# Substitutions in an antibody Fv against a nucleotidyltransferase family protein

A histidine on a helix near the N terminus marks the site on this target, a nucleotidyltransferase family protein from Candidatus Uhrbacteria. All structures and binding effects described here come from a prediction model, not from experiment.

Target sequence: MQKIDIVHIIEEDECMMKVLRAVYTLQLPDWWIGAGFIRNKIWDMLQGEGCVPPGDIDVVYFDPANLLEDQEKIYEHQLENIYPTGKWSVKNMARMHVVNGDDPYVSSLDAIAHWPETATAVAVTLDESEKVLFQTPHGADDLLQMIIRPTPVFKKKLEEFRRRTEKKNWKEKWSKVQIKG

Starting Fv: VH: DVQLQESGPSLVKPSQTLSLTCSVTGDSVTSDSWSWIRKFPGNRLEYMGYVLLKGLTYYNPSLKSRISITRDTSKNQYYLDLNSVTTEDTATYYCANGDLDYWGQGTLVTVSA VL: DIVLTQSPATLSVTPGNSVSLSCRASQSIYKDLHWYQQKSHESPRLLIKYASTLVSGIPSRFSGSGSGTDFTLSINSVETEDFGMYFCQQDISLPVTFGGGTKLEIK

Here is the predicted structure of the unmutated complex.
Amino acid sequence: MQKIDIVHIIEEDECMMKVLRAVYTLQLPDWWIGAGFIRNKIWDMLQGEGCVPPGDIDVVYFDPANLLEDQEKIYEHQLENIYPTGKWSVKNMARMHVVNGDDPYVSSLDAIAHWPETATAVAVTLDESEKVLFQTPHGADDLLQMIIRPTPVFKKKLEEFRRRTEKKNWKEKWSKVQIKG
Amino acid sequence: DVQLQESGPSLVKPSQTLSLTCSVTGDSVTSDSWSWIRKFPGNRLEYMGYVLLKGLTYYNPSLKSRISITRDTSKNQYYLDLNSVTTEDTATYYCANGDLDYWGQGTLVTVSA
Amino acid sequence: DIVLTQSPATLSVTPGNSVSLSCRASQSIYKDLHWYQQKSHESPRLLIKYASTLVSGIPSRFSGSGSGTDFTLSINSVETEDFGMYFCQQDISLPVTFGGGTKLEIK
């Protein structure tokens, strides 16, 4: 499976496309959906199970002009009205460096590059032609090979990485997952 | 090492179906995505489509329903069928893997009466 | 579809001189831009992936730069085996598209 295959898989999945189109209507600056939205779909396909219960939908955007957390909650409400899932999470990455203990981010993809696992640090968005754009700040190899590996930031926080890996227990759902870290 | 080799007719008549075979060695046809690309006279490259793990296919909309890409795991081959060809389909046809880093040698197919 | 525009269409160079080839995308493709060389009667060969990553086995006189919409392939001190066609290619979205190519020829 190649990186471009993920674009195809998502564009052919009507449920995923409905989610992406819902977020698109908000016209958020520099928005992406990342983490388990992509990873869980791909790992279900690689391991032969085709049915995935909906998980959290992690929407990020980058708007330094409005850092209020209440604005994020308004966007979550709007998305729930458009596509009721109960699973929306909307975060403005322009404020999240304080919460995460990082230096200020320059974009949503920069913030995503700081996420704990390389297979989690992946994201999709829609362009104005409703085409899926897929980005992987640390490459797609670990995602495609079902490897849990810390990002460069989390190689400096291995205890946090290991606690998260134990708590998530991804290997229970996907037995082919390998943990490197 | 992955190697790909195109085979098939070099001449096809208009309105017929162009059928090509790509033979894969050094990897299984089930372990990657496998593409067809063509190069027209004048050096324009067109991505035609691919077949993915578990048989999911992508076809360039410019080819509409004329294209079919299939595979045969027992022969470790995948295939291109292009229906209702015209002289505008004259090109060199390449097979390649999904990342487009392994290419076949290419086969020139001329469409003429 | 994402259009990749390569310039110049033809570039004549004396061996030993350096050249730069341009590829411009119709929208941002971030770093998802790859460069290929195709010599006469050969298949395309990947030189550079993700704008700037040199593929193993490709001579270090080749380099790539750029992001977003503007990309450059540079060849430092062109050698006689470098003459041929050069294509850029994007794979950020489907369909995958190629630039129109630049022909590098002896001056």

Numbering is sequential along each chain. Initially, target His8 meets heavy Tyr50, Thr57 and Tyr58 and light Leu94. Heavy Ser33 and Tyr50 hydrogen-bond to target Asp5, and light Asp32 forms a salt bridge with target Lys3.

## Heavy L56M / light D91S

With heavy L56M/light D91S, predicted binding improves over the start. Heavy Leu56 has no stable contact, whereas the longer, flexible Met56 lies against target His8 and Ile9. Light residue 91 only grazes target Ile4 in either form. The new packing plausibly helps, although removing a charge may also contribute. Both substitutions enter the current lead.

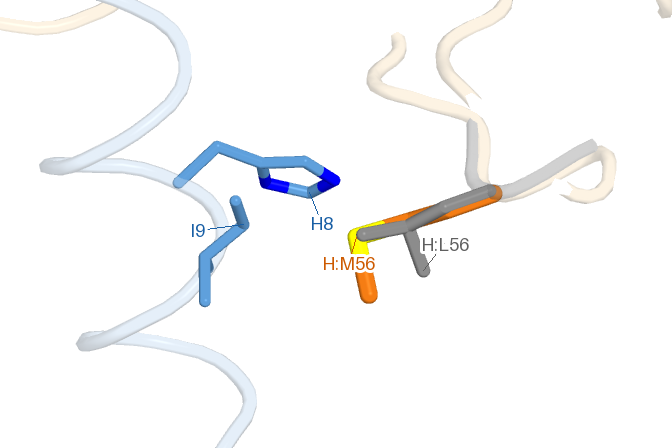
Heavy L56M, with the old side chain gray, the new one orange, and target His8 and Ile9 blue. These views use one predicted model apiece and draw its polar contacts as dashes; the discussion ignores those that don't recur across predictions.

## Heavy L52I/K54F

The heavy L52I/K54F variant is predicted to bind better and becomes the current lead. Heavy Ile52 keeps leucine's contacts with target Asp5 and Ile9. Heavy Lys54 hydrogen-bonds to the target Met45 backbone, while Phe54 instead settles against target Met1, Ile9, Met45 and Leu46. Heavy Met56 also gains target Glu12. Covering a nonpolar patch with a ring is a likely benefit, though neither substitution is tested alone.

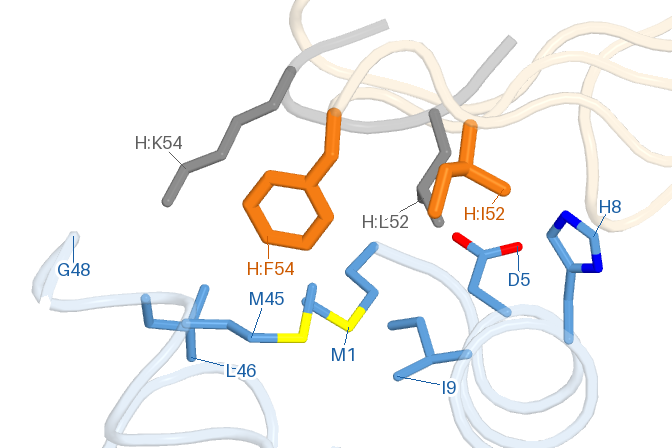
Heavy L52I/K54F near target Met1, Asp5, Ile9, Met45 and Leu46.

## Heavy M56R / light S91D

Where heavy M56R/light S91D is made, predicted affinity falls steeply. No reliable complex emerges, so the new contacts are unknown. Arginine brings charge where heavy Met56 rests on target His8, Ile9 and Glu12, and aspartate restores charge near target Ile4; either could be costly.

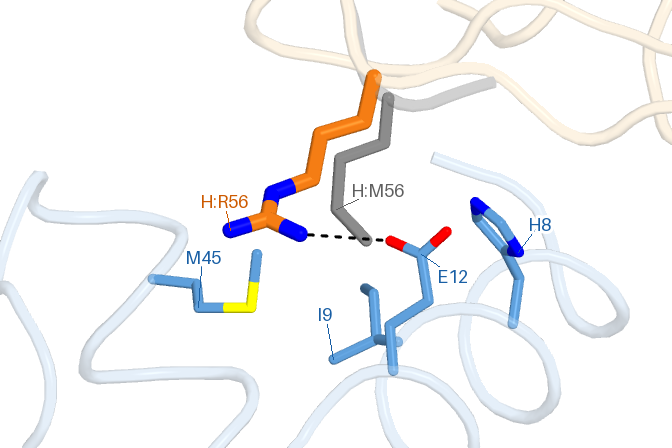
Heavy M56R beside target His8, Ile9, Glu12 and Met45.

## Heavy M56I / light Q27N

With heavy M56I/light Q27N, computed binding deteriorates sharply relative to the current lead. Shorter, branched heavy Ile56 merely brushes target His8 and loses Ile9 and Glu12. Light Asn27 loses glutamine's hydrogen bond to target Asp127. Both side chains appear to lack the necessary reach.

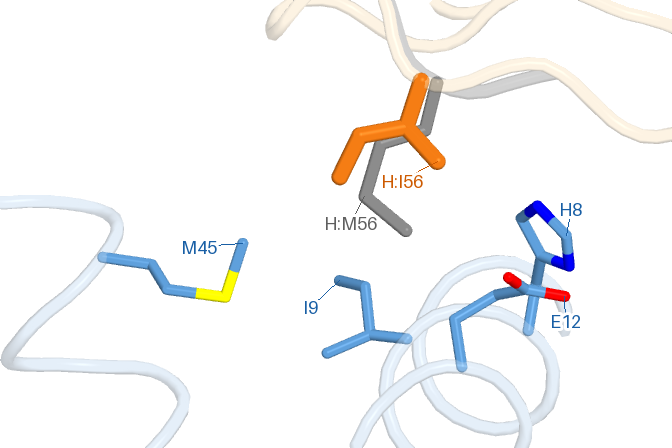
Heavy M56I with target His8, Ile9, Glu12 and Met45.

## Heavy F54Y / light D32S

The heavy F54Y/light D32S variant is dropped, with far weaker predicted binding. Its placement is uncertain, leaving only the old contacts as a guide. Serine cannot reproduce light Asp32's salt bridge to target Lys3 and may lose its hydrogen bond to Gln135. Heavy Tyr54 brings a hydroxyl to a nonpolar patch.

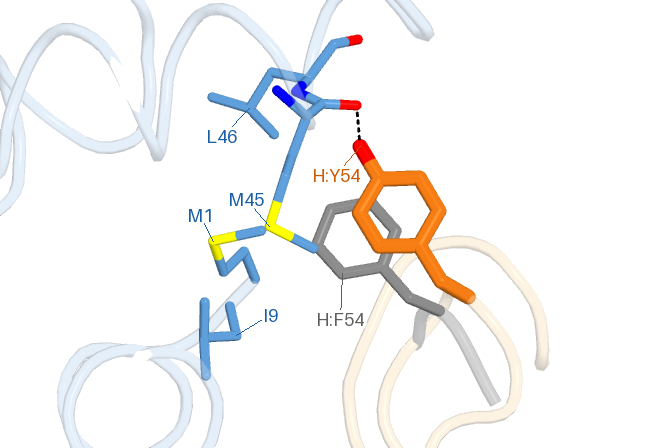
Heavy F54Y among target Met1, Ile9, Met45 and Leu46.

## Heavy D99E / light V96P

Under heavy D99E/light V96P, predicted affinity is roughly preserved, and the current lead stands. Heavy residue 99 stays against target Gln2, and both Glu99 and heavy Gly98 add backbone hydrogen bonds to it. Light Pro96 loses valine's faint contact with target Ile4, and heavy Tyr50 loses its packing against target Asp5. These changes may cancel.

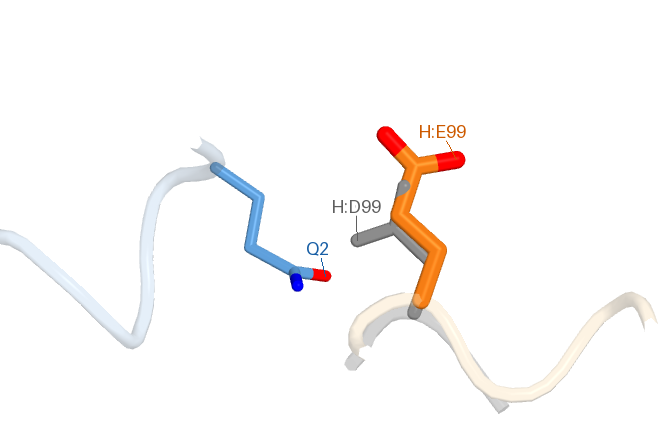
Heavy D99E next to target Gln2.

## Heavy M56F / light I92Y

For heavy M56F/light I92Y, modelled binding deteriorates greatly, and no dependable arrangement is found. Rigid rings replace heavy Met56, on the target His8 helix, and light Ile92, on target Leu133. Crowding at either site is possible but unconfirmed.

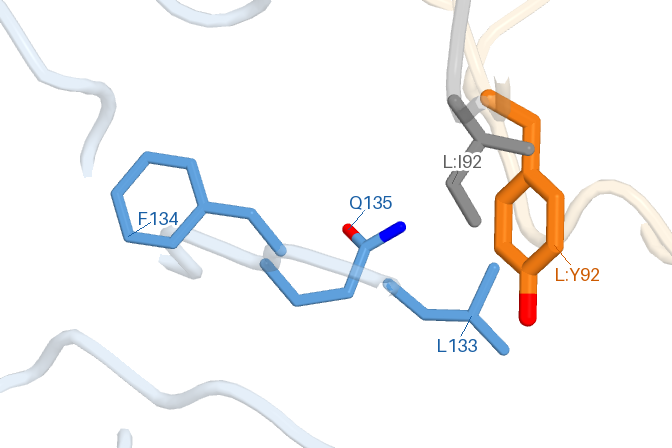
Light I92Y beside target Leu133, Phe134 and Gln135.

## Heavy D101G / light V96L

The heavy D101G/light V96L variant is expected to bind better and is kept as the current lead. Light Leu96, one carbon longer, sits against target Ile4, which valine only skims. Heavy residue 101 has no persistent target contact before or after. Fuller nonpolar packing is the simplest explanation, but glycine could act indirectly through loop shape.

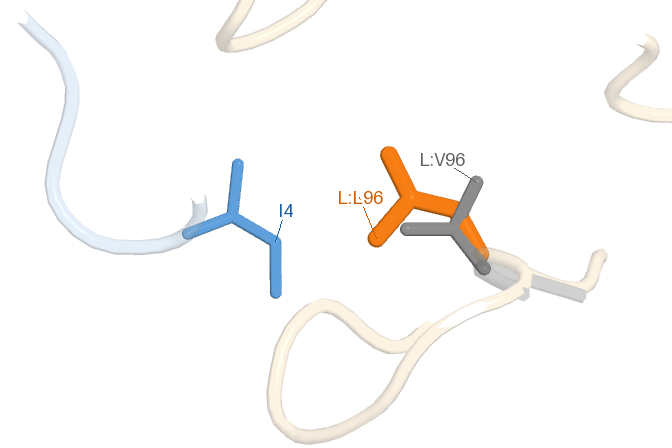
Light V96L next to target Ile4.

## Heavy S33N / light S93Y

Where heavy S33N/light S93Y is made, predicted affinity declines. Heavy Asn33 retains the hydrogen bond to target Asp5. Light Ser93 grazes target Ile4 and Lys131, whereas Tyr93 lies against Lys131 and hydrogen-bonds to Asp127. However, heavy Tyr50 loses target Ile4 and heavy Ile52 loses target Ile9, which may outweigh the gains.

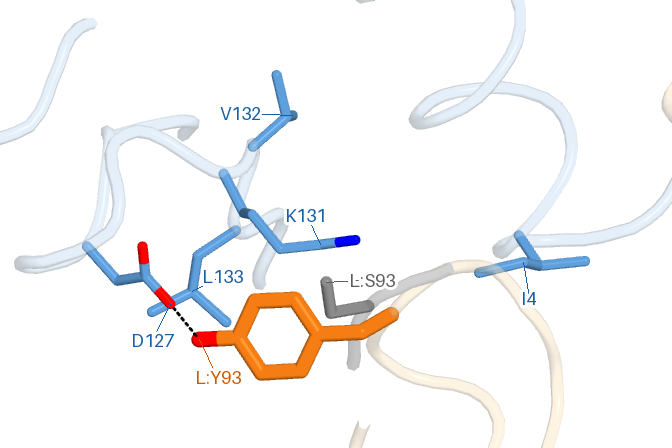
Light S93Y near target Ile4, Asp127 and Lys131.

## Heavy D32N/M56R

With heavy D32N/M56R, computed binding deteriorates. Heavy Asn32 preserves the hydrogen bond to target Gln2, but heavy Arg56 makes only glancing contact with target His8, Ile9, Glu12 and Met45. Losing methionine's packing is the probable cost, and no salt bridge to Glu12 appears in return.

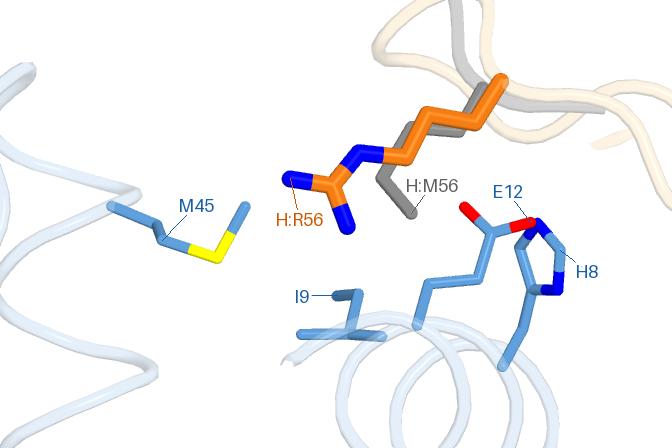
Heavy M56R near target His8, Ile9, Glu12 and Met45.

## Heavy D99F / light I92Q

The heavy D99F/light I92Q variant shows no clear predicted gain or loss and is not retained. Heavy Phe99 contacts target Gln2 as aspartate does. Light Gln92 stays on target Leu133 and adds a hydrogen bond to the Phe134 backbone. This may offset the lost contacts of heavy Tyr50 with target Ile4 and light Gln27 with target Asp127.

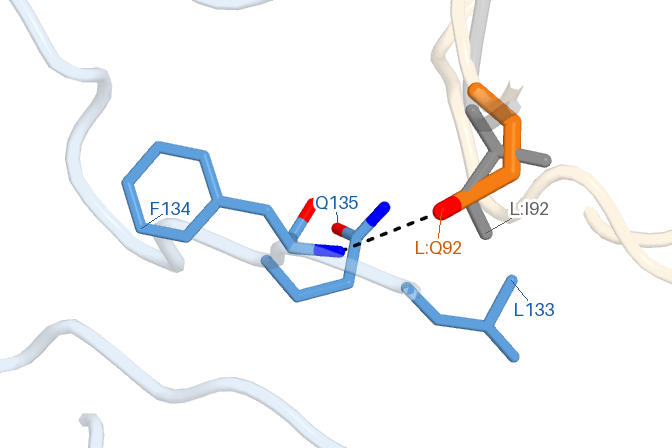
Light I92Q with target Leu133, Phe134 and Gln135.

## Heavy F54M / light I92W

Under heavy F54M/light I92W, predicted affinity drops sharply. The Fv shifts, and heavy residue 54 exchanges target Met1 and Met45 for Gly48, while light Trp92 reaches target Lys131 as well as Leu133. Contacts form elsewhere, but heavy Tyr50 loses target Ile4 and heavy Ile52 loses target Asp5. The missing phenyl ring or the bulky indole could drive the displacement.

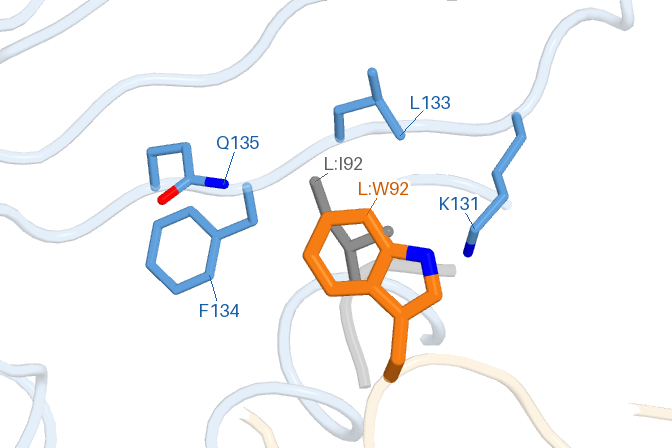
Light I92W beside target Lys131, Leu133, Phe134 and Gln135.

## Heavy T57L / light I92Y

For heavy T57L/light I92Y, modelled binding deteriorates severely. Heavy Leu57 keeps its backbone hydrogen bond to target His8, and light Tyr92 remains on target Leu133. Heavy Tyr50 and light Gln27 lose the same contacts as in the neutral D99F/I92Q trial, so the contacts do not explain so large a decline.

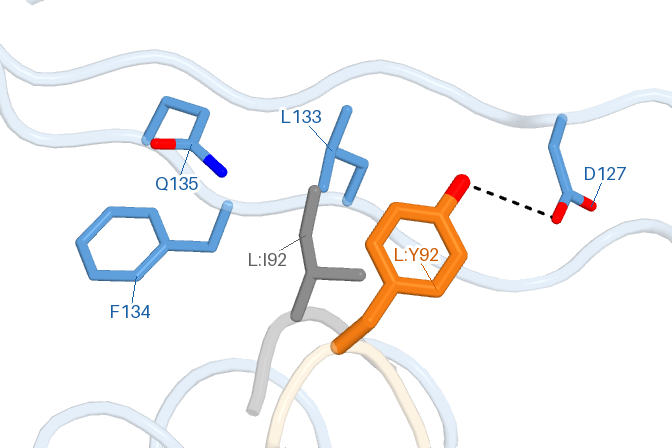
Light I92Y near target Asp127, Leu133, Phe134 and Gln135.

## Heavy I52L / light L94F

The heavy I52L/light L94F variant is predicted to bind far worse and is discarded. Heavy Leu52 keeps target Ile9 but loses Asp5. Light Phe94 retains leucine's contacts and adds target Val7, yet heavy Tyr50, heavy Phe54 and light Gln27 lose target Ile4, Met1 and Asp127, respectively. Because heavy Leu52 reaches Asp5 in the starting design, the larger ring may be displacing its neighbours.

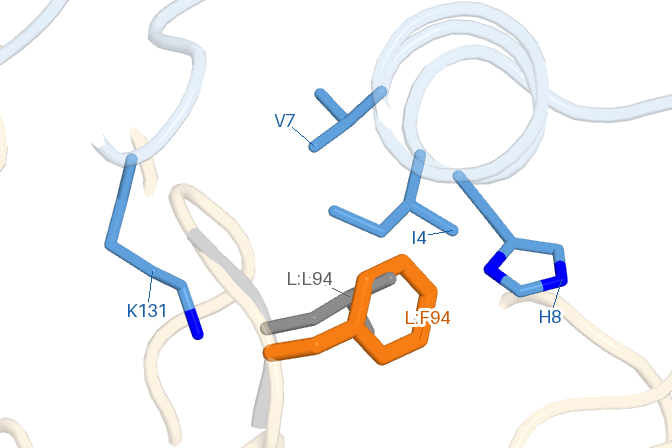
Light L94F among target Ile4, Val7, His8 and Lys131.

## Heavy L52I/K54F/L56M/D101G / light D91S/V96L

The best design is the lead from the D101G/V96L trial. Its predicted binding is far better than the start's, with moderate confidence in the modelled interface.

Final Fv: VH: DVQLQESGPSLVKPSQTLSLTCSVTGDSVTSDSWSWIRKFPGNRLEYMGYVILFGMTYYNPSLKSRISITRDTSKNQYYLDLNSVTTEDTATYYCANGDLGYWGQGTLVTVSA VL: DIVLTQSPATLSVTPGNSVSLSCRASQSIYKDLHWYQQKSHESPRLLIKYASTLVSGIPSRFSGSGSGTDFTLSINSVETEDFGMYFCQQSISLPLTFGGGTKLEIK

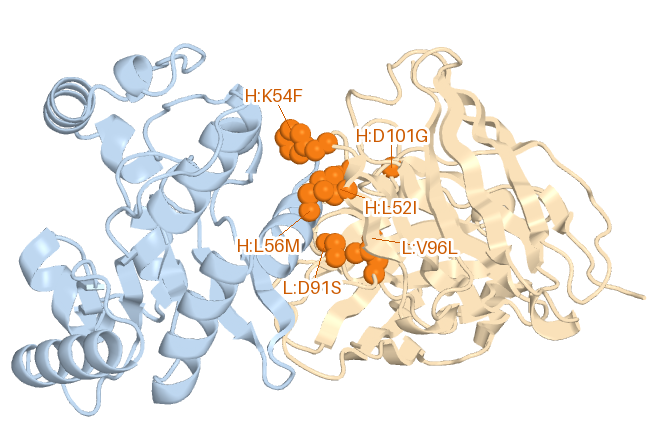
The final complex, with the target pale blue, the Fv pale orange and side chains that differ from the start as orange spheres.

The predictions favor close packing around the target's N-terminal helix. Heavy Tyr50, Ile52, Met56 and Tyr58 cover target Asp5, His8, Ile9 and Glu12, light Leu94 and Leu96 meet target Ile4, and heavy Phe54 covers target Met1 and Met45. Polar partners complete the interface: heavy Asp32 for target Gln2, heavy Ser33 and Tyr50 for target Asp5, light Asp32 for target Lys3, and light Gln27 for target Asp127.

Because substitutions come in pairs, individual preferences remain inferences. The predictions favor a long, flexible, uncharged side chain at heavy 56, a nonpolar ring at heavy 54 and a medium-sized residue at light 92, while heavy 99 appears tolerant. They disfavor variants that shorten light Gln27, remove the light Asp32 charge or place aromatic rings at light 92 to 94, even when those rings add contacts.